# Side-chain substitutions in a minibinder against a Thiomonas zinc finger protein

This site on the zinc finger CHC2-type domain-containing protein from Thiomonas mixes exposed leucines and aromatic rings with arginines, lysines and loop backbone. A binder has to cover the greasy patches without stranding the polar groups between them.

Target sequence: MMPTRSRVPPAKSRAALLSQKPLGRFDRSLLPDPAEFYSRELGTLKGCGAWRDAVCPFHNDTKPSLRVKLETGAWHCFVCGEGGGDVLAFHRRKTGQSFIDACKSLGCWVEG

Starting minibinder, 63 residues: MDELFKEMYDIQLKKHKDIIEEETVEKLLRILMKNSKGIGSRGELKDFFSETFNKIVEEYKKD

A model of the two together, with the target as the first chain:
């Protein structure tokens, strides 16, 4: 190709693209404890054992239909079908935050 | 080869092909795969990759 134009980025800009050291990373071990997180977000958690019940915040209901797993933070509402695999997924569903912003809010984002 | 890696490679290349070379997309994605350890949801992995690529491309455009 005998290019006359800007289809290829400048060499300095290519080096900038390859440099991502300021971007940070996700660290699952820094997620808040699910029992503490869900008690704070949902109030009293009902039941005993590995799963607890709470009123789901994602649909209009007063009966406990949301199940949360204290070991993993997994959550599922058997009425509206909302669910996720951890407290991060719950936080994102409730707040609408981007993945990175939600990680920062929960304290599981490690700066690079 | 990881199916997620190929999917994100194709998506990011198509999205940014006017700005980013194939080799650069591949190198960045390999780095992001390392930085994504512990992300358990395929959807969240896709979000992480897309958000990071967008930030990198935005920084490149400023230069």
């Amino acid at each position: 190709m005998m290019p006359t134009r800007s289809r290829v980025p400048p060499a300095k800009s290519r080096a900038a693209l390859l440099s991502q050291k300021p971007l940070g990373r996700f660290d699952r071990s820094l997620l808040p404890d699910p029992a503490e997180f869900y008690s704070r977000e949902l109030g009293t958690l009902k039941g005993c054992g590995a799963w607890r019940d709470a009123v789901c915040p994602f649909h209009n209901d007063t009966k406990p239909s949301l199940r949360v797993k204290l070991e993993t933070g997994a959550w599922h509402c058997f009425v509206c079908g909302e669910g996720g695999g951890d407290v991060l997924a719950f936080h994102r569903r409730k707040t609408g935050q981007s993945f990175i912003d939600a990680c920062k809010s929960l304290g599981c984002w490690v700066e690079g | 080869m990881d199916e997620l890696f190929k999917e994100m490679y194709d998506i990011q290349l198509k999205k940014h092909k006017d700005i980013i070379e194939e080799e650069t997309v591949e190198k960045l994605l390999r780095i992001l795969m390392k930085n994504s350890k512990g992300i358990g949801s395929r959807g969240e992995l896709k979000d992480f990759f897309s958000e990071t690529f967008n930030k990198i491309v935005e920084e490149y455009k400023k230069d």

In the starting model, binder helix 2 and the end of helix 3 lay against target L17, L18 and L23. Earlier turns of helix 3 and the preceding loop met target F26, F99 and W109. All structures and binding outcomes here were computed, and none was measured. A script chose the substitutions, and each mutant was built on the best design so far and compared with it.

## F48→Y

Binder F48, in helix 3, rested against target F99 and W109. Tyrosine in its place was predicted to improve binding and was carried forward. The ring kept both neighbors, and Y48 added a hydrogen bond to the backbone of target G24. The likely benefit was a polar anchor gained without giving up aromatic packing.

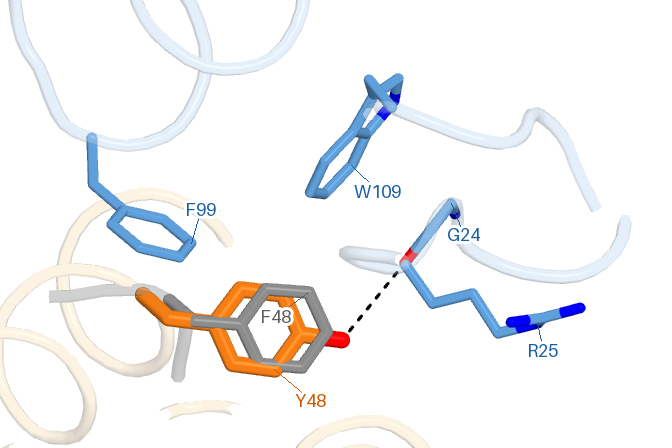
F48→Y, with the old side chain in gray, the new one in orange, and target G24, R25, F99 and W109 in blue. Throughout, dashed lines are the polar contacts of just the one model drawn; the description keeps to bonds found in a majority of the models.

## L28→F

Binder L28, in helix 2, lay against target L18. The phenylalanine mutant ranked worse, so leucine stayed. The ring retained target L18 and also reached L23. Touching more did not mean fitting better, perhaps because a rigid, flat ring adapted less well to these leucines.

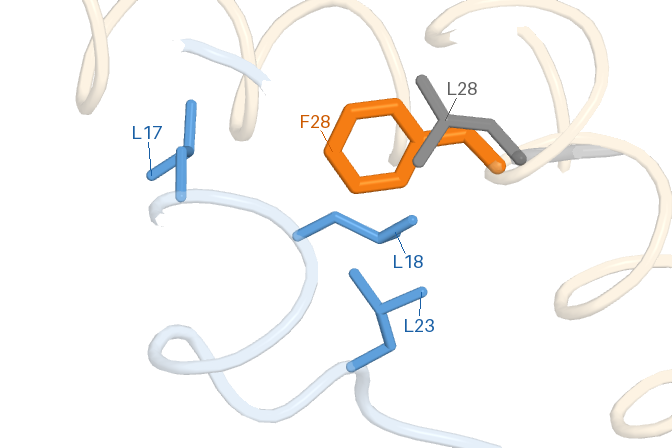
L28→F beside target L17, L18 and L23.

## I56→W and Y60→W

Two tryptophans went into the end of binder helix 3, where I56 had touched target L17 and L23, and Y60 had touched L17. The mutant scored far below the best design so far and was dropped. It could not be placed reliably on the target. Crowding by large rings a turn apart is plausible, but the effects of the two substitutions could not be separated.

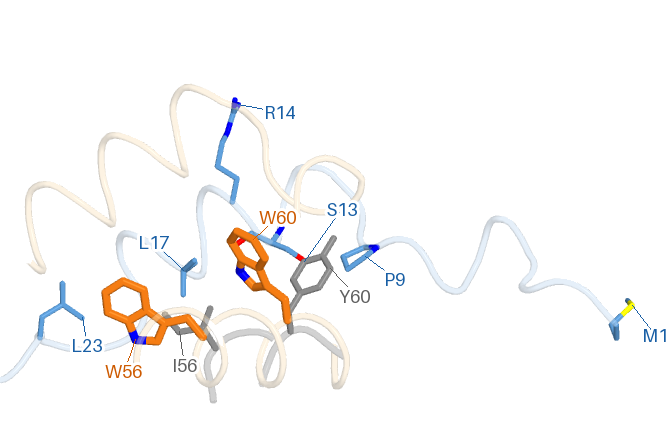
I56→W and Y60→W with target M1, P9, S13, R14, L17 and L23.

## E51→Y

Binder E51, in helix 3, lay across target S98, F99 and I100 and hydrogen-bonded to the backbone of F99 and I100. Tyrosine was strongly disfavored by the calculation and was not kept. No dependable binding geometry emerged. A carboxylate suits the exposed backbone NH groups at the start of a helix, and a bulky phenol probably could not take over that role.

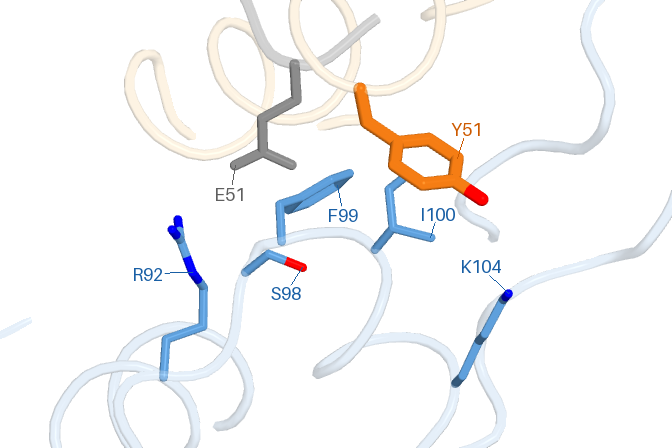
E51→Y near target R92, S98, F99, I100 and K104.

## F49→I

Binder F49, also in helix 3, had no consistent contact with the target. The isoleucine mutant ranked better and became the best design so far. I49 likewise made no lasting contact, although a salt bridge formed elsewhere, between binder E21 and target R14. Packing within the binder may have shifted, but the local contacts do not explain the gain.

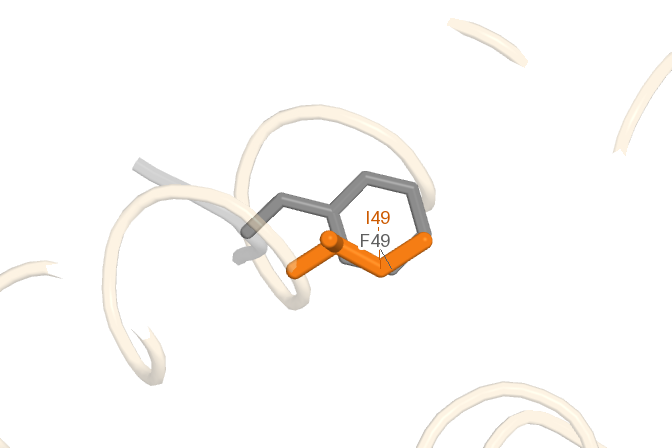
F49→I, with no target residue near enough to draw.

## D63→Q

The binder's terminal residue, D63, had no regular partner on the target. Glutamine gave a better predicted binder and was retained. Q63 only grazed target K12, while binder E21 lost its salt bridge to target R14 and binder K27 lost its packing against target L18. These changes offer no clear reason for the improvement.

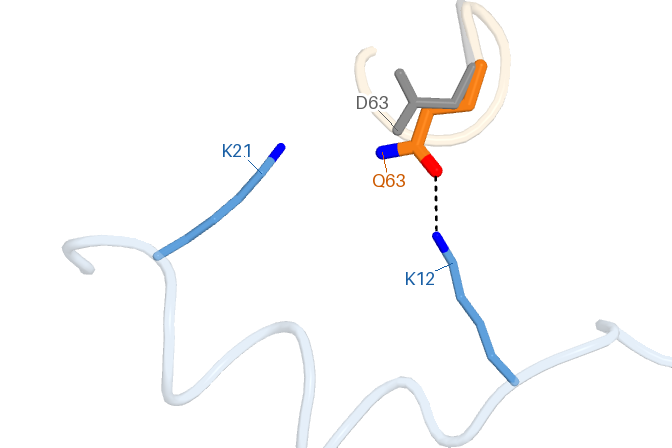
D63→Q near target K12 and K21, with the old binder laid onto the new pose.

## D18→L and I56→T

Binder D18 sat in a loop without lasting target contact, while I56 rested on target L23. Changing them to leucine and threonine was predicted to impair binding greatly, and neither was kept. The new leucine brushed target M2 and S6, T56 met target L17 and L23, and binder L28 gained contact with L23. A hydroxyl among leucines may have been costly, as may a greasy residue in the loop, but neither was tested alone.

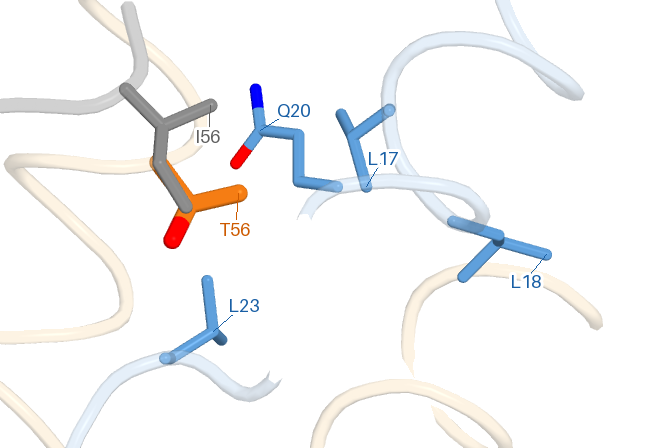
I56→T with target L17, L18, Q20 and L23.

## I39→R and E59→R

Arginines replaced binder I39, a loop residue nestled against target F26 and F99, and E59, which skimmed target K21 from helix 3. The mutant ranked far worse and was set aside. Its position on the target was uncertain. Either a charge in the aromatic patch or a positive group beside target K21 could have contributed.

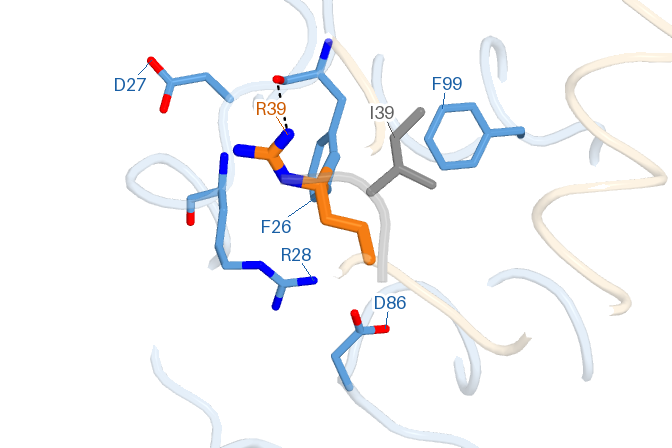
I39→R with target F26, D27, R28, D86 and F99.

## Y60→W

At this stage binder Y60 leaned on target R14. Tryptophan, now the only substitution, scored far below the best design so far, and tyrosine stayed. The model gave no trustworthy arrangement from which to read contacts. The larger ring was poorly tolerated in this particular sequence, for reasons that remained unclear.

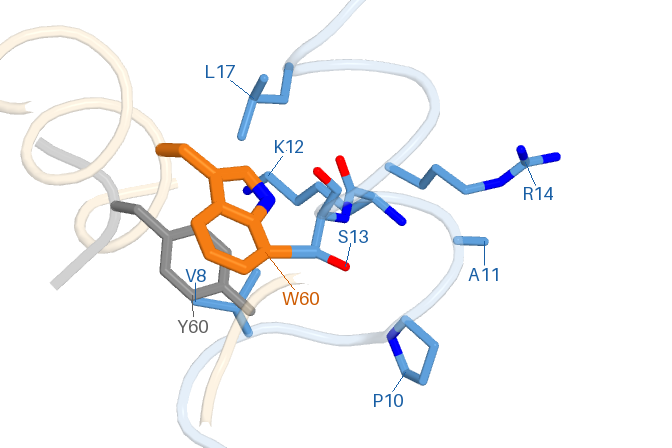
Y60→W with target V8, P10, A11, K12, S13, R14 and L17.

## D47→W

Binder D47, in helix 3, formed a salt bridge with target R92. The tryptophan mutant was a far poorer predicted binder and was discarded. It had no well-defined placement on the target. Losing the charge pair and adding a bulky ring are both plausible causes.

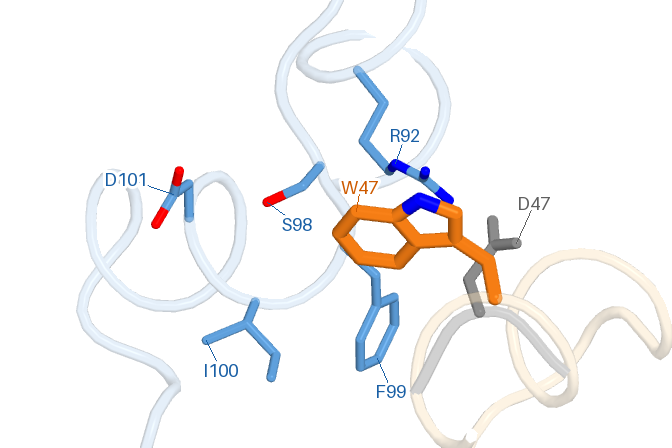
D47→W laid onto the earlier design's pose, near target R92, S98, F99, I100 and D101.

## K55→R

Binder K55, in helix 3, touched target I100 and sat near the like charge of target K104. Arginine ranked about the same and was not adopted. R55 kept the I100 contact and formed a salt bridge with target D101. Elsewhere, binder E21 paired with target R14 and binder Y60 met target P9. The added contacts brought no clear gain, possibly in part because the positive charge remained beside K104.

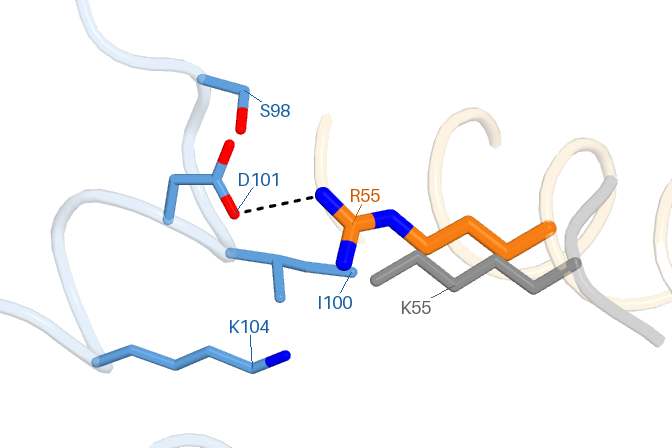
K55→R beside target S98, I100, D101 and K104.

## K37→D and K55→L

Two binder lysines changed together: loop residue K37, which grazed target F26, and K55, which lay on target I100 near K104. The pair was favored by the calculation, and both were carried forward. D37 still only brushed F26, L55 lightly touched I100, and binder Y48 gained packing against target R25. Removing positive charge near a basic surface probably helped, though neither substitution can be credited separately.

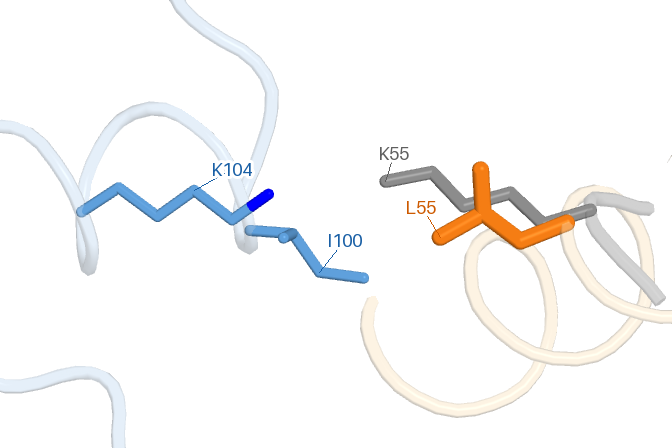
K55→L beside target I100 and K104.

## E21→F

Binder loop residue E21 now made only glancing contact with target R7 and R14. Phenylalanine was predicted to impair binding severely and was not retained. The complex could not be modelled with confidence. An acid near these arginines may matter even without a persistent salt bridge, or the ring may have disturbed the loop.

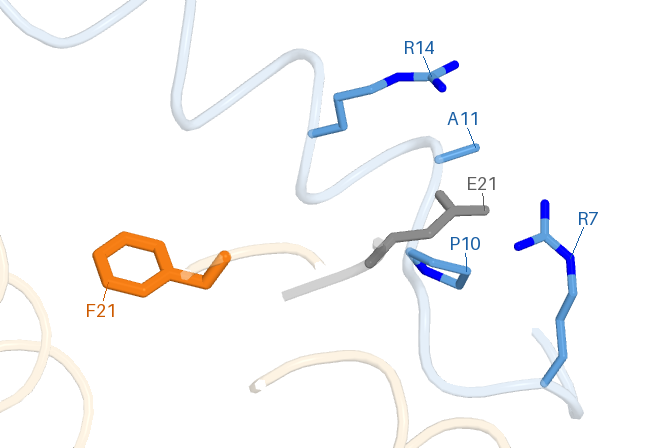
E21→F laid onto the earlier design's pose, near target R7, P10, A11 and R14.

## I39→W

Binder I39, still against target F26 and F99, was changed to tryptophan. The mutant ranked far worse, so isoleucine remained. No reliable pose was found. Since tryptophan is also largely nonpolar, this position seems to depend on size and shape as well as hydrophobicity.

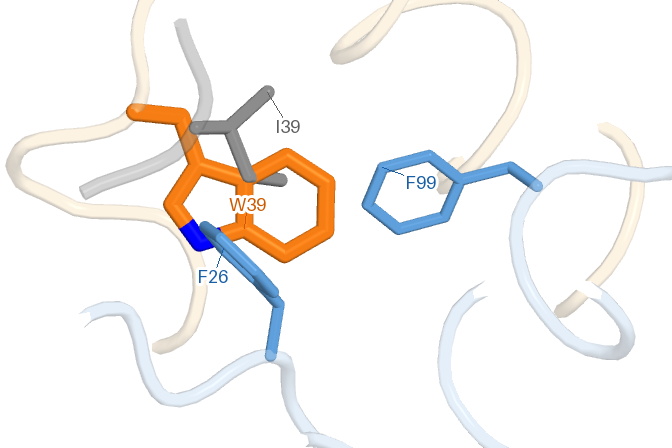
I39→W laid onto the earlier design's pose, beside target F26 and F99.

## E23→D and I56→M

Binder E23, in helix 2, formed a salt bridge with target R14, and I56 contacted target L23. The mutant with aspartate and methionine scored about level with the best design so far, which stayed unchanged. The shorter D23 lost steady contact, whereas M56 spread across target L17, Q20 and L23. A loss and a gain may have cancelled, or both may have mattered little.

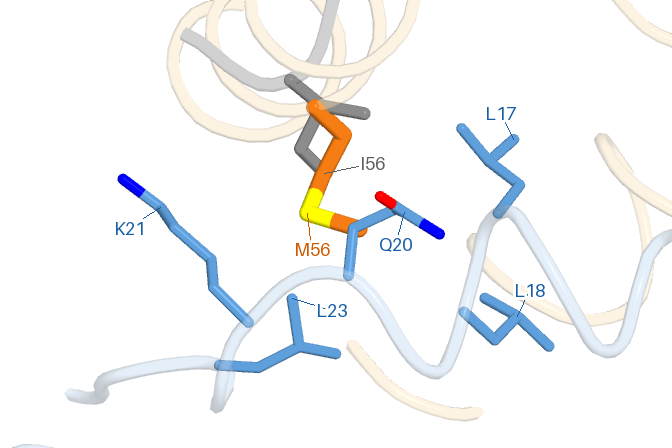
I56→M with target L17, L18, Q20, K21 and L23.

## K27→L

Binder K27, in helix 2, rested on target L18 with its charge close to target R14. Leucine left predicted binding essentially unchanged and was not kept. L27 packed against R14 and no longer against L18, so any relief from repulsion may have been offset by the lost contact.

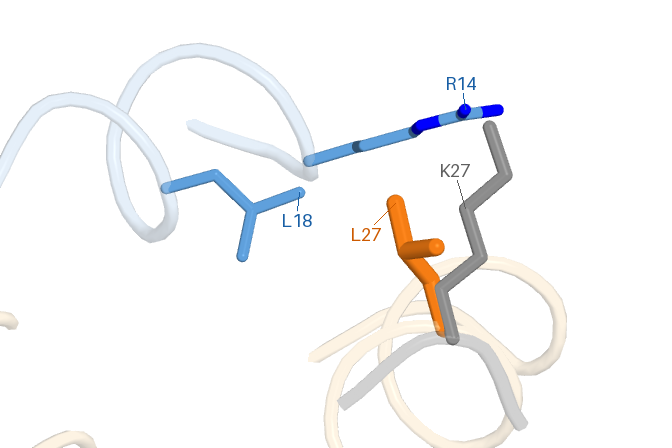
K27→L beside target R14 and L18.

## E44→D and K61→I

In binder helix 3, E44 touched target F99 near the like charge of target D86, while K61 had no stable target contact. With aspartate and isoleucine there, the mutant ranked about the same and was not carried forward. D44 kept F99 and added a salt bridge to target R92, and I61 found no steady partner. The acid remained close to D86, which may have limited any benefit.

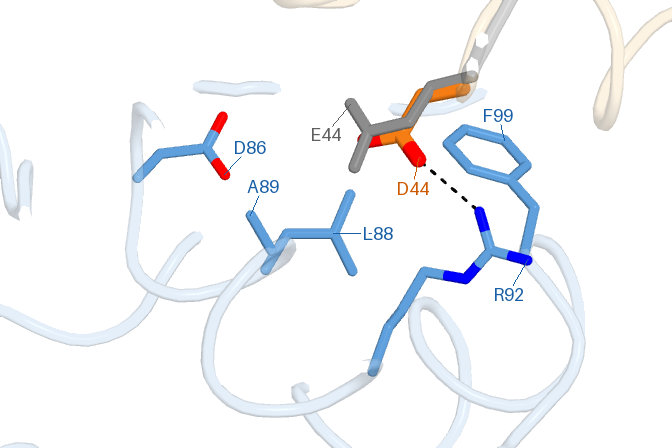
E44→D with target D86, L88, A89, R92 and F99.

## Y60→W alongside D37 and L55

Tryptophan was tried again at binder Y60, which now rested on target L17. This time the calculation had no clear preference, and tyrosine stayed. W60 contacted target V8, R14 and L17. Only K37→D and K55→L distinguished this mutant from the earlier Y60→W mutant, so tolerance of the ring may depend on the surrounding sequence, or may partly reflect variability in the prediction.

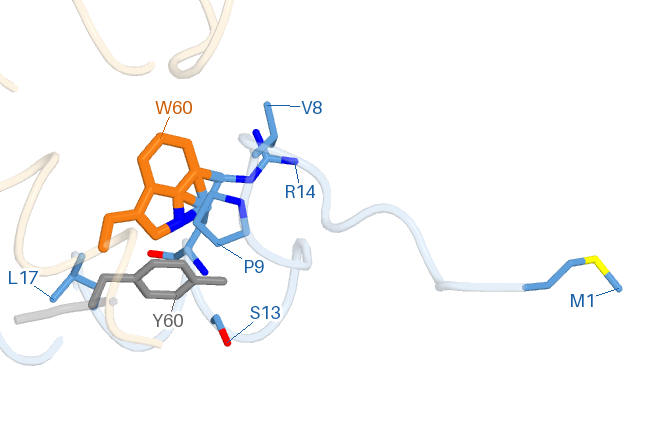
Y60→W with target M1, V8, P9, S13, R14 and L17.

## T24→Y and Y60→L

Binder T24, in helix 2, lay against target R14 and L17, and Y60 also touched L17. The mutant with tyrosine at 24 and leucine at 60 scored about even with the best design so far and did not replace it. Y24 met target R14 and L18, while L60 maintained the L17 contact. Leucine could apparently supply that packing, at least in the company of binder Y24.

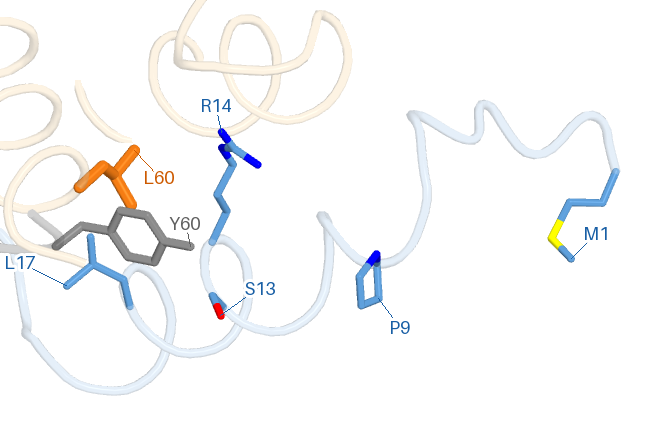
Y60→L with target M1, P9, S13, R14 and L17.

## F48→Y, F49→I, D63→Q, K37→D and K55→L together

The best design overall carried these five substitutions. It ranked far better than the start, and its interface was predicted with confidence.

Final sequence: MDELFKEMYDIQLKKHKDIIEEETVEKLLRILMKNSDGIGSRGELKDYISETFNLIVEEYKKQ

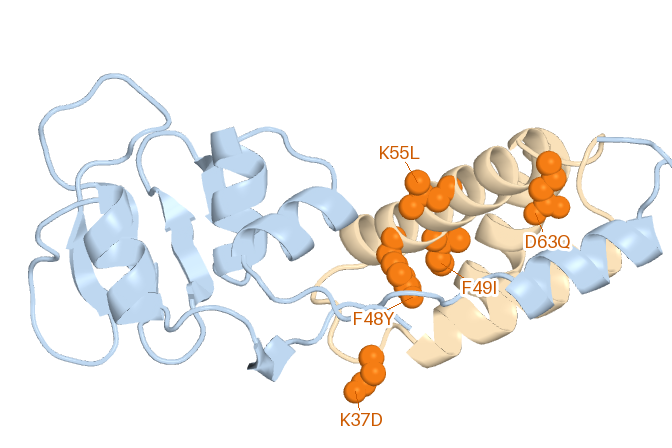
The final complex, with the target in pale blue, the binder in pale orange and the side chains that differ from the start as orange spheres.

Around target F99, the predictions favored close packing supported by polar anchors. On the binder, that meant a compact hydrophobic I39 against target F26 and F99, and Y48 against target R25, F99 and W109 with a hydrogen bond to the G24 backbone. It also meant acids at 47 and 51, pairing respectively with target R92 and the backbone of F99 and I100. The backbone of binder G38 hydrogen-bonded to target R28, though that position was never varied.

Over target L17 and L23, the favored design placed binder I20, T24, L28, I31, I56 and Y60, a mostly nonpolar surface. Methionine at 56 and leucine at 60 were tolerated within double mutants. At the edges, binder E23 and E59 paired with target R14 and K21, and the joint replacement of the lysines at 37 and 55 was favored. So were isoleucine at 49 and glutamine at 63, without a clear explanation from their contacts.

The predictions argued against aromatic replacements for binder E21, L28, I39, D47 and E51, and tryptophan at 60 was neutral at best. Extra contacts alone were no guarantee of a better rank. What they favored against this target was a closely fitted nonpolar surface, hydrogen bonds to its exposed backbone, and acids facing its basic rim.